A tryptophan sits on one strand of our target, an SRPBCC family protein from Actinomycetes. The site around it takes in a leucine-rich helix, a loop carrying a valine, and two arginines. Our binder is a 63-residue minibinder with two helices.

The target sequence is: MEQPVSESIRIAVPPEAVYRAVANVGDMGRWSPECTGAQVKDVGAAGLQAGDRFTGRNAVARRPPWSTRCTVTAAEPGRRFTFEVRGVGLPVAEWSYAFAPTADGRSTEVTETWVDQRGPLMWVLSTLVSGVRDRSAHNRRTMRVTLARLKESLESEYEAA

The starting binder is: QLSRREKRPEIIRLMIYLQQNEDAADDDDWDDDGDDDGAARRRAAEQYSYARALLRRLLRELA

The predicted pose of the binder on its target:
Amino acid sequence: MEQPVSESIRIAVPPEAVYRAVANVGDMGRWSPECTGAQVKDVGAAGLQAGDRFTGRNAVARRPPWSTRCTVTAAEPGRRFTFEVRGVGLPVAEWSYAFAPTADGRSTEVTETWVDQRGPLMWVLSTLVSGVRDRSAHNRRTMRVTLARLKESLESEYEAA
Amino acid sequence: QLSRREKRPEIIRLMIYLQQNEDAADDDDWDDDGDDDGAARRRAAEQYSYARALLRRLLRELA
Repeated sequence: MEQPVSESIRIAVPPEAVYRAVANVGDMGRWSPECTGAQVKDVGAAGLQAGDRFTGRNAVARRPPWSTRCTVTAAEPGRRFTFEVRGVGLPVAEWSYAFAPTADGRSTEVTETWVDQRGPLMWVLSTLVSGVRDRSAHNRRTMRVTLARLKESLESEYEAA
Repeated sequence: QLSRREKRPEIIRLMIYLQQNEDAADDDDWDDDGDDDGAARRRAAEQYSYARALLRRLLRELA
């Protein structure tokens, strides 16, 4: 079980708008190098809520894609979005996004955190599937890319509105 | 009885199977009204459970 990883970025967009982009998990493939998309069943008009489930789709280069089952554990608009990940019935990780407004309320400090939840069996399986032995170092890199792409996308879209 | 090298491709094959058949794992709430589709779904759930147990055993042997 590896140490948690947190990465942060400042996005010139108010917290509610950044939250909506992150909580729309079907769009994660626009930003994440590893997540290629997600499928969401049974979403109400208010979006994903705590207890809701979705399926994540994932890939790394030159490896077969894999799916994960995700359960939302916190959905607090403009403040926090958290989900837990399982693969083939085994715990994998907790992912969380915290949104803190800057003093003027026009920008958001977004913190993405990964917490390893793998037991020995999932460690072996995930290493075989992904080829990644140092998951903390790998995730730090992909999390930085995800946050940078999220920033570029949202700031461009928000200015055009 | 598989060697360590032989277990790796089998583990990947089982993982792929389990991912493709995850709907069989969600058969907790069977609303069977007498159609034999319920028997086919129960067989699928049993196959999924067996494959998951086998995957876990192979992972233990490899770990």

Every structure and every effect on binding here is computed from a predicted interface, and none is measured.

The binder's first helix runs from Leu128 and Val129 of the target, past Trp66, to Arg69. Its second helix lies against the target's Val88 and Leu121. Each design modifies the best so far, which we call the parent, and replacements always refer to the binder.

## Design 1

All told, Ile11His + Arg52Lys is predicted to bind far more weakly than the parent. Ile11 rests on the target's Leu128, while Arg52 only grazes Val88. The variant has no reliable pose, so we have no new contacts to read. A polar histidine may make a poor partner for leucine.

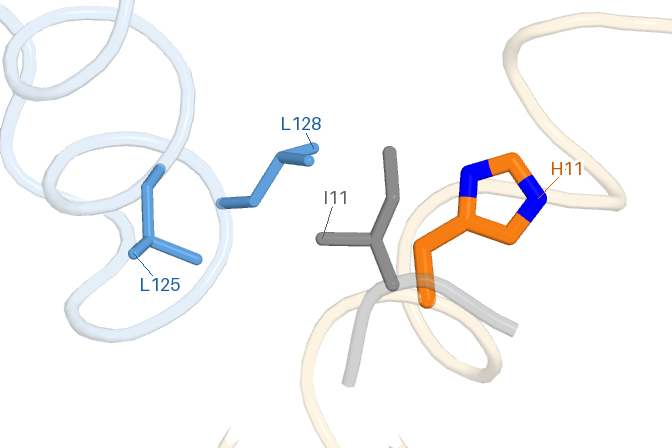
Ile11His is overlaid on the parent's pose near Leu125 and Leu128, with the old side chain gray, the new one orange and target residues blue. Dashes in these pictures mark polar contacts in a single prediction; the text counts only contacts that most of the models share.

## Design 2

Taken alone, Arg8Asp + Ile12Val + Leu55Phe + Ala63Met may well bind far less tightly, by prediction. Arg8 and Ile12 both cover the target's Leu128, Leu55 meets Val88, and Ala63 brushes Val124. No dependable placement emerges. Shortening the first two could uncover that leucine, though any of the four may contribute.

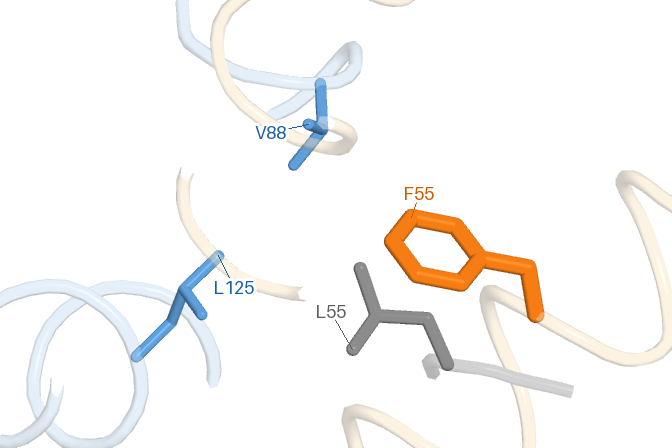
Leu55Phe is overlaid on the parent's pose beside Val88 and Leu125.

## Design 3

Judged against the parent, Ile12Gln + Met15Gln + Leu18Asp + Gln19Met has a far looser predicted hold. Ile12, Met15 and Leu18 form a greasy stripe over the target's Trp66, Val88 and helix. All three turn polar, and Gln19 gives up the amide that bonds to the target's Ser67 backbone. Burying polar groups against hydrocarbon is costly, which may be why no pose settles.

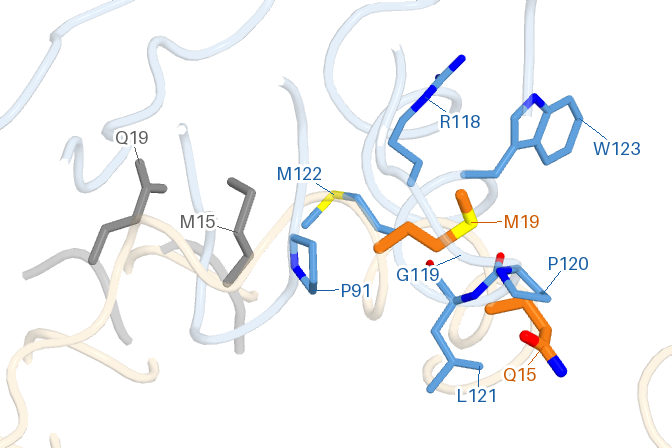
Met15Gln and Gln19Met are overlaid on the parent's pose, with target residues including Pro120, Leu121 and Trp123.

## Design 4

Overall, Ile12Leu + Leu55Met is predicted to bind about as well as the parent. Leu12 covers the target's Leu128 and Val129 just as isoleucine does. Met55 keeps Val88 and also reaches Leu125. Both preserve the hydrophobic character, but the added contact brings no clear gain, and the parent stays.

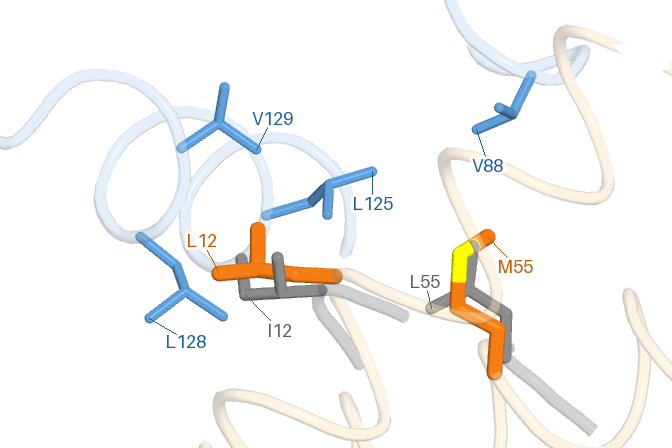
Ile12Leu and Leu55Met appear with Val88, Leu125, Leu128 and Val129.

## Design 5

Ile12Leu + Glu46Arg may well bind far less tightly in the model, and it finds no trustworthy pose. We have just seen Leu12 tolerated alongside Met55, so suspicion falls on the charge reversal in the second helix. Yet Glu46 has no lasting target contact, so the contacts leave this unexplained.

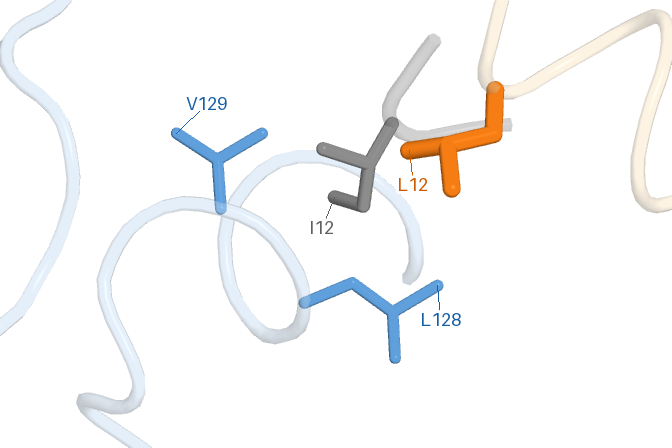
Ile12Leu is shown with Leu128 and Val129.

## Design 6

Against the parent, Met15Phe + Asn21Ile has a far firmer predicted hold. Phe15 keeps methionine's contacts with the target's Trp66, Leu125 and Val129, and adds Val88. Its ring plausibly fills the space between strand, loop and helix more fully. Position 21 stays off the target, although an indirect contribution remains possible.

Elsewhere, the binder's Asp23 gains salt bridges to the target's Arg57 and Arg69, Glu22 adds a backbone hydrogen bond with Arg69, and Leu55 eases off Val88. Both replacements carry forward in the new parent.

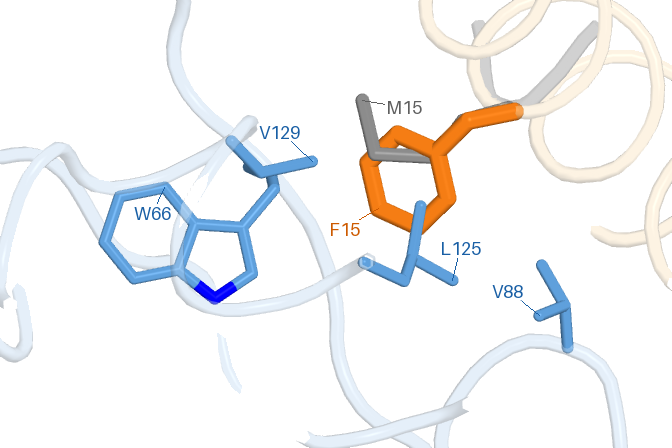
Met15Phe is shown among Trp66, Val88, Leu125 and Val129.

## Design 7

All told, Glu22Ile + Asp23Tyr + Asp26Glu + Leu62Ser is expected to bind far more weakly. The parent's three acids all pair with the target's Arg69, while Leu62 only skims the target helix. Two of those charges disappear, a likely reason that the variant cannot be placed with confidence.

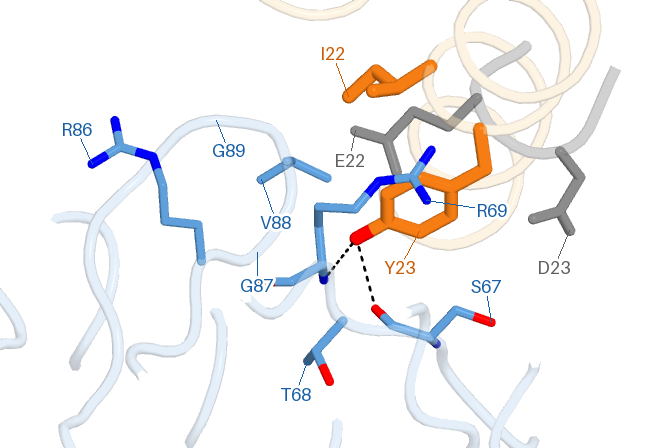
Asp23Tyr and Glu22Ile are shown with target residues including Ser67, Arg69 and Val88.

## Design 8

On its own, Glu22Ile + Arg52Glu is predicted to bind far less tightly, with no dependable pose. Isoleucine cannot form the salt bridge to the target's Arg69. Arg52 in this parent hydrogen-bonds to the backbone of the target's Val88 and Gly89, and glutamate cannot donate to carbonyl oxygens. Either loss could matter.

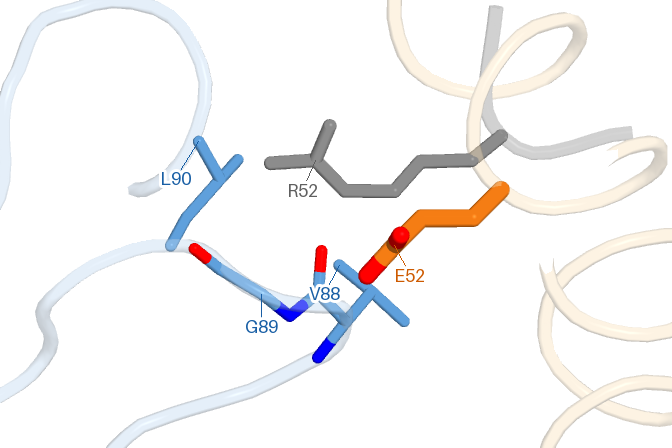
Arg52Glu is shown beside Val88, Gly89 and Leu90.

## Design 9

Compared with the parent, Arg8Lys + Phe15Pro + Tyr48Val + Arg52Lys has a far looser computed grip, and the binder sits differently. Val48 meets the target's Val88, which tyrosine only grazes, but positions 8, 15 and 52 all lose steady contact. Proline removes the central ring and tends to disrupt helices, making it a natural suspect.

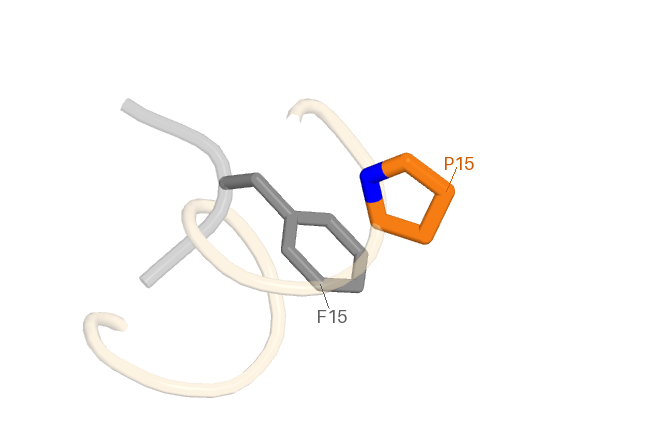
Phe15Pro is shown with the old binder overlaid on the new pose, with no target residue near enough to draw.

## Design 10

Altogether, Gln19Phe + Ile21Asn + Glu22Asn + Arg52Gly is predicted to bind far more weakly, and its placement is uncertain. Position 21 simply reverts. The others remove side chains that bond to the target's Ser67, Arg69 and Val88–Gly89 loop, so the binder probably loses several polar anchors together.

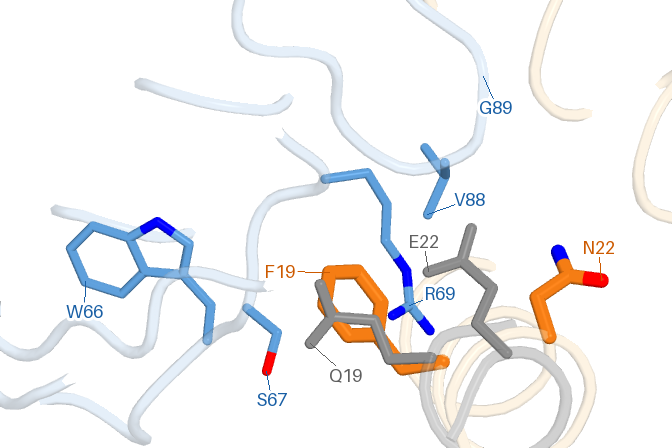
Gln19Phe and Glu22Asn are overlaid on the parent's pose near Trp66, Ser67 and Arg69.

## Design 11

By prediction, Gln19Ile + Glu22Tyr may well bind far less tightly. Isoleucine cannot reproduce glutamine's hydrogen bond to the target's Ser67, and tyrosine offers Arg69 no negative charge. No convincing pose remains, which suggests that bulk cannot substitute for polar pairing along this strand.

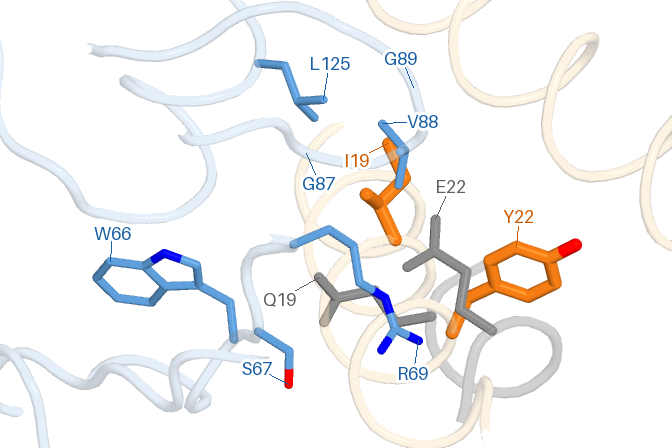
Glu22Tyr and Gln19Ile are overlaid on the parent's pose near Trp66, Ser67 and Arg69.

## Design 12

Beside the parent, Arg8Leu + Ile12Trp + Phe15Met + Tyr48Met has a far looser modelled hold and no secure pose. Position 15 gives up its ring, but methionine docks there in the starting binder. Tryptophan may crowd the target's Leu128 and Val129, where Ile12 fits, though we cannot separate that from the changes at 8 and 48.

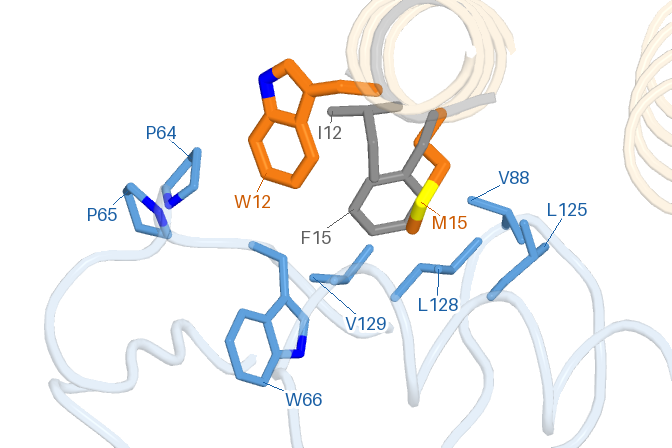
Phe15Met and Ile12Trp appear with target residues including Trp66, Leu128 and Val129.

## Design 13

In sum, Phe15Lys + Leu18Val + Gln19Leu + Arg52Thr is predicted to bind far more weakly, without a reliable pose. Lysine brings a charge to the hydrophobic center, and valine has less reach toward the target's Val88. The side chains bonding to the target backbone from 19 and 52 also go. Each could plausibly hurt.

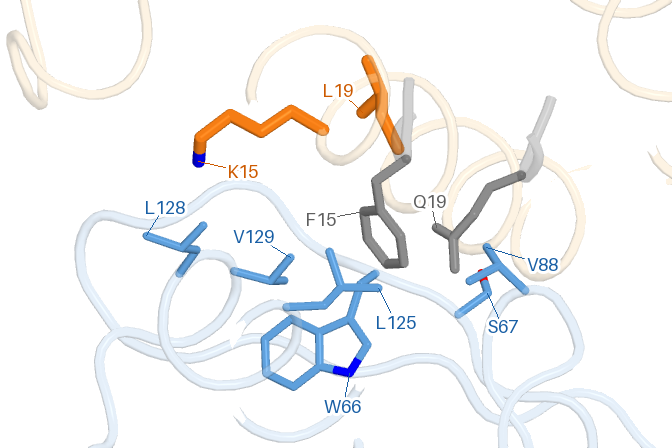
Gln19Leu and Phe15Lys are overlaid on the parent's pose near Trp66, Ser67 and Leu125.

## Design 14

Taken as a set, Phe15Met + Glu22Lys + Leu55Val + Arg60Phe is expected to bind far less tightly. The central ring goes, lightly engaged Leu55 shrinks, and the arginine on the target's Leu121 turns aromatic. Lys22 would also face Arg69 with a like charge, and that repulsion may help explain the unresolved pose.

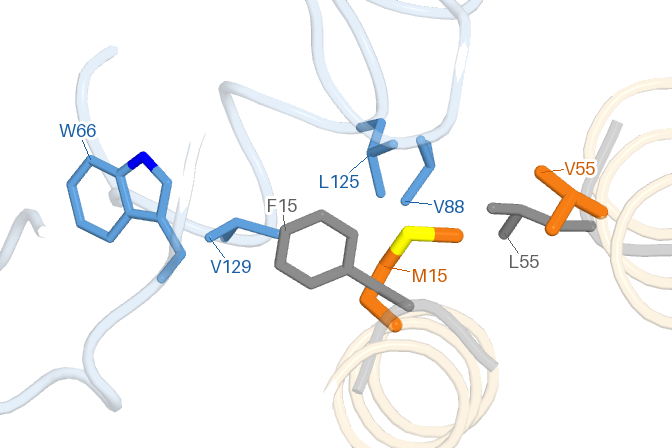
Phe15Met and Leu55Val are overlaid on the parent's pose near Trp66, Val88, Leu125 and Val129.

## Design 15

Judged against the parent, Ile11Val + Leu55Met + Arg56Gln + Ala63Met has a firmer predicted hold. Val11 keeps the target's Leu128, and Gln56 keeps Leu121. Met55 settles onto Val88 and Leu125, while Met63 extends over Pro120 and Val124, where the old side chains make only glancing contact.

Broader hydrophobic coverage may outweigh the hydrogen bond that the binder's Arg52 loses to Gly89, but no replacement earns the credit alone. All four carry forward in the new parent.

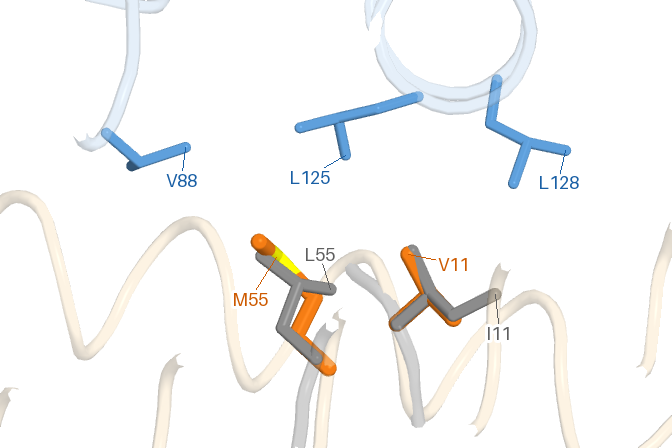
Ile11Val and Leu55Met appear with Val88, Leu125 and Leu128.

## Design 16

All told, Leu18Ile + Glu22Ile + Asp23Ile + Arg60Phe is predicted to bind far more weakly. Positions 18 and 60 change shape against the target's Val88 and Leu121, while two isoleucines displace the acids facing Arg57 and Arg69. Again no pose is dependable, consistent with those arginines needing charged partners.

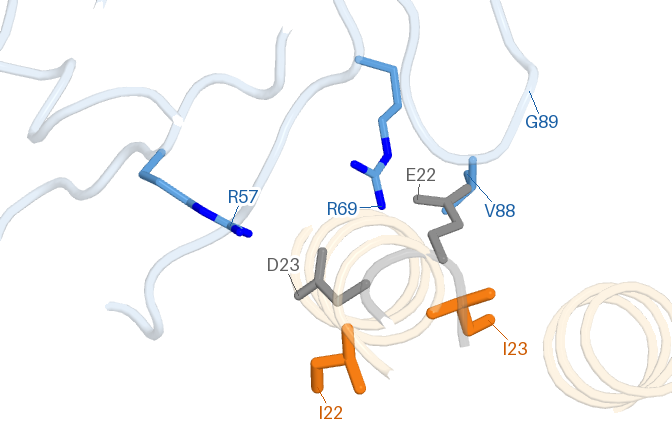
Glu22Ile and Asp23Ile are overlaid on the parent's pose near Arg57, Arg69, Val88 and Gly89.

## Design 17

Phe15Tyr + Asp26Glu + Leu59Phe + Arg60Lys may well bind far less tightly, according to the model. Tyr15 loses the target's Trp66, Phe59 trades Leu125 for Pro120, and Lys60 leaves Leu121. Glu26 keeps its salt bridge and adds a hydrogen bond to the target's Thr55.

The binder's Glu22 and Tyr48 gain packing, but Arg8 and Val11 leave Leu128, and Gln19 loses its bond to Ser67. The larger side chains may be nudging the binder out of its seat.

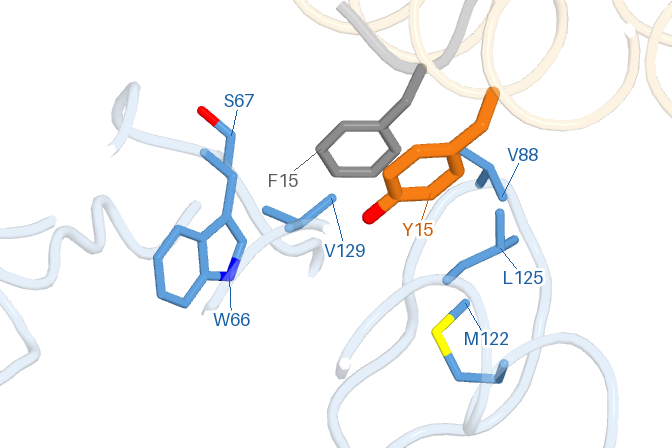
Phe15Tyr is shown with target residues including Trp66, Val88, Leu125 and Val129.

## What the target wants

Design 15 is our best overall, with a confidently modelled interface and far stronger predicted binding than the start. It carries Ile11Val + Met15Phe + Asn21Ile + Leu55Met + Arg56Gln + Ala63Met.

Its sequence is: QLSRREKRPEVIRLFIYLQQIEDAADDDDWDDDGDDDGAARRRAAEQYSYARALMQRLLRELM

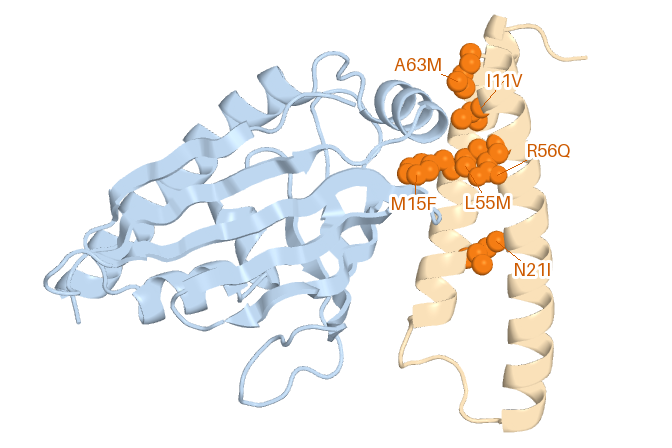
The final complex shows the target in pale blue and the binder in pale orange, with side chains that differ from the start as orange spheres.

The predictions favor a hydrophobic center, with the binder's Phe15 among the target's Trp66, Val88, Leu125 and Val129. Around it, they favor aliphatic side chains at binder positions 11, 18, 55, 59 and 63, with Arg8, Gln56 and Arg60 packing on the target's helix leucines.

At the polar edge, they favor acids at binder positions 22, 23 and 26 facing the target's Arg57 and Arg69, and hydrogen-bond donors at 19 and 52 for its backbone. They disfavor designs that strip those partners, put polar residues or proline in the center, or add large rings at 12, 55 or 59. Since the replacements come in groups, these preferences remain inferences.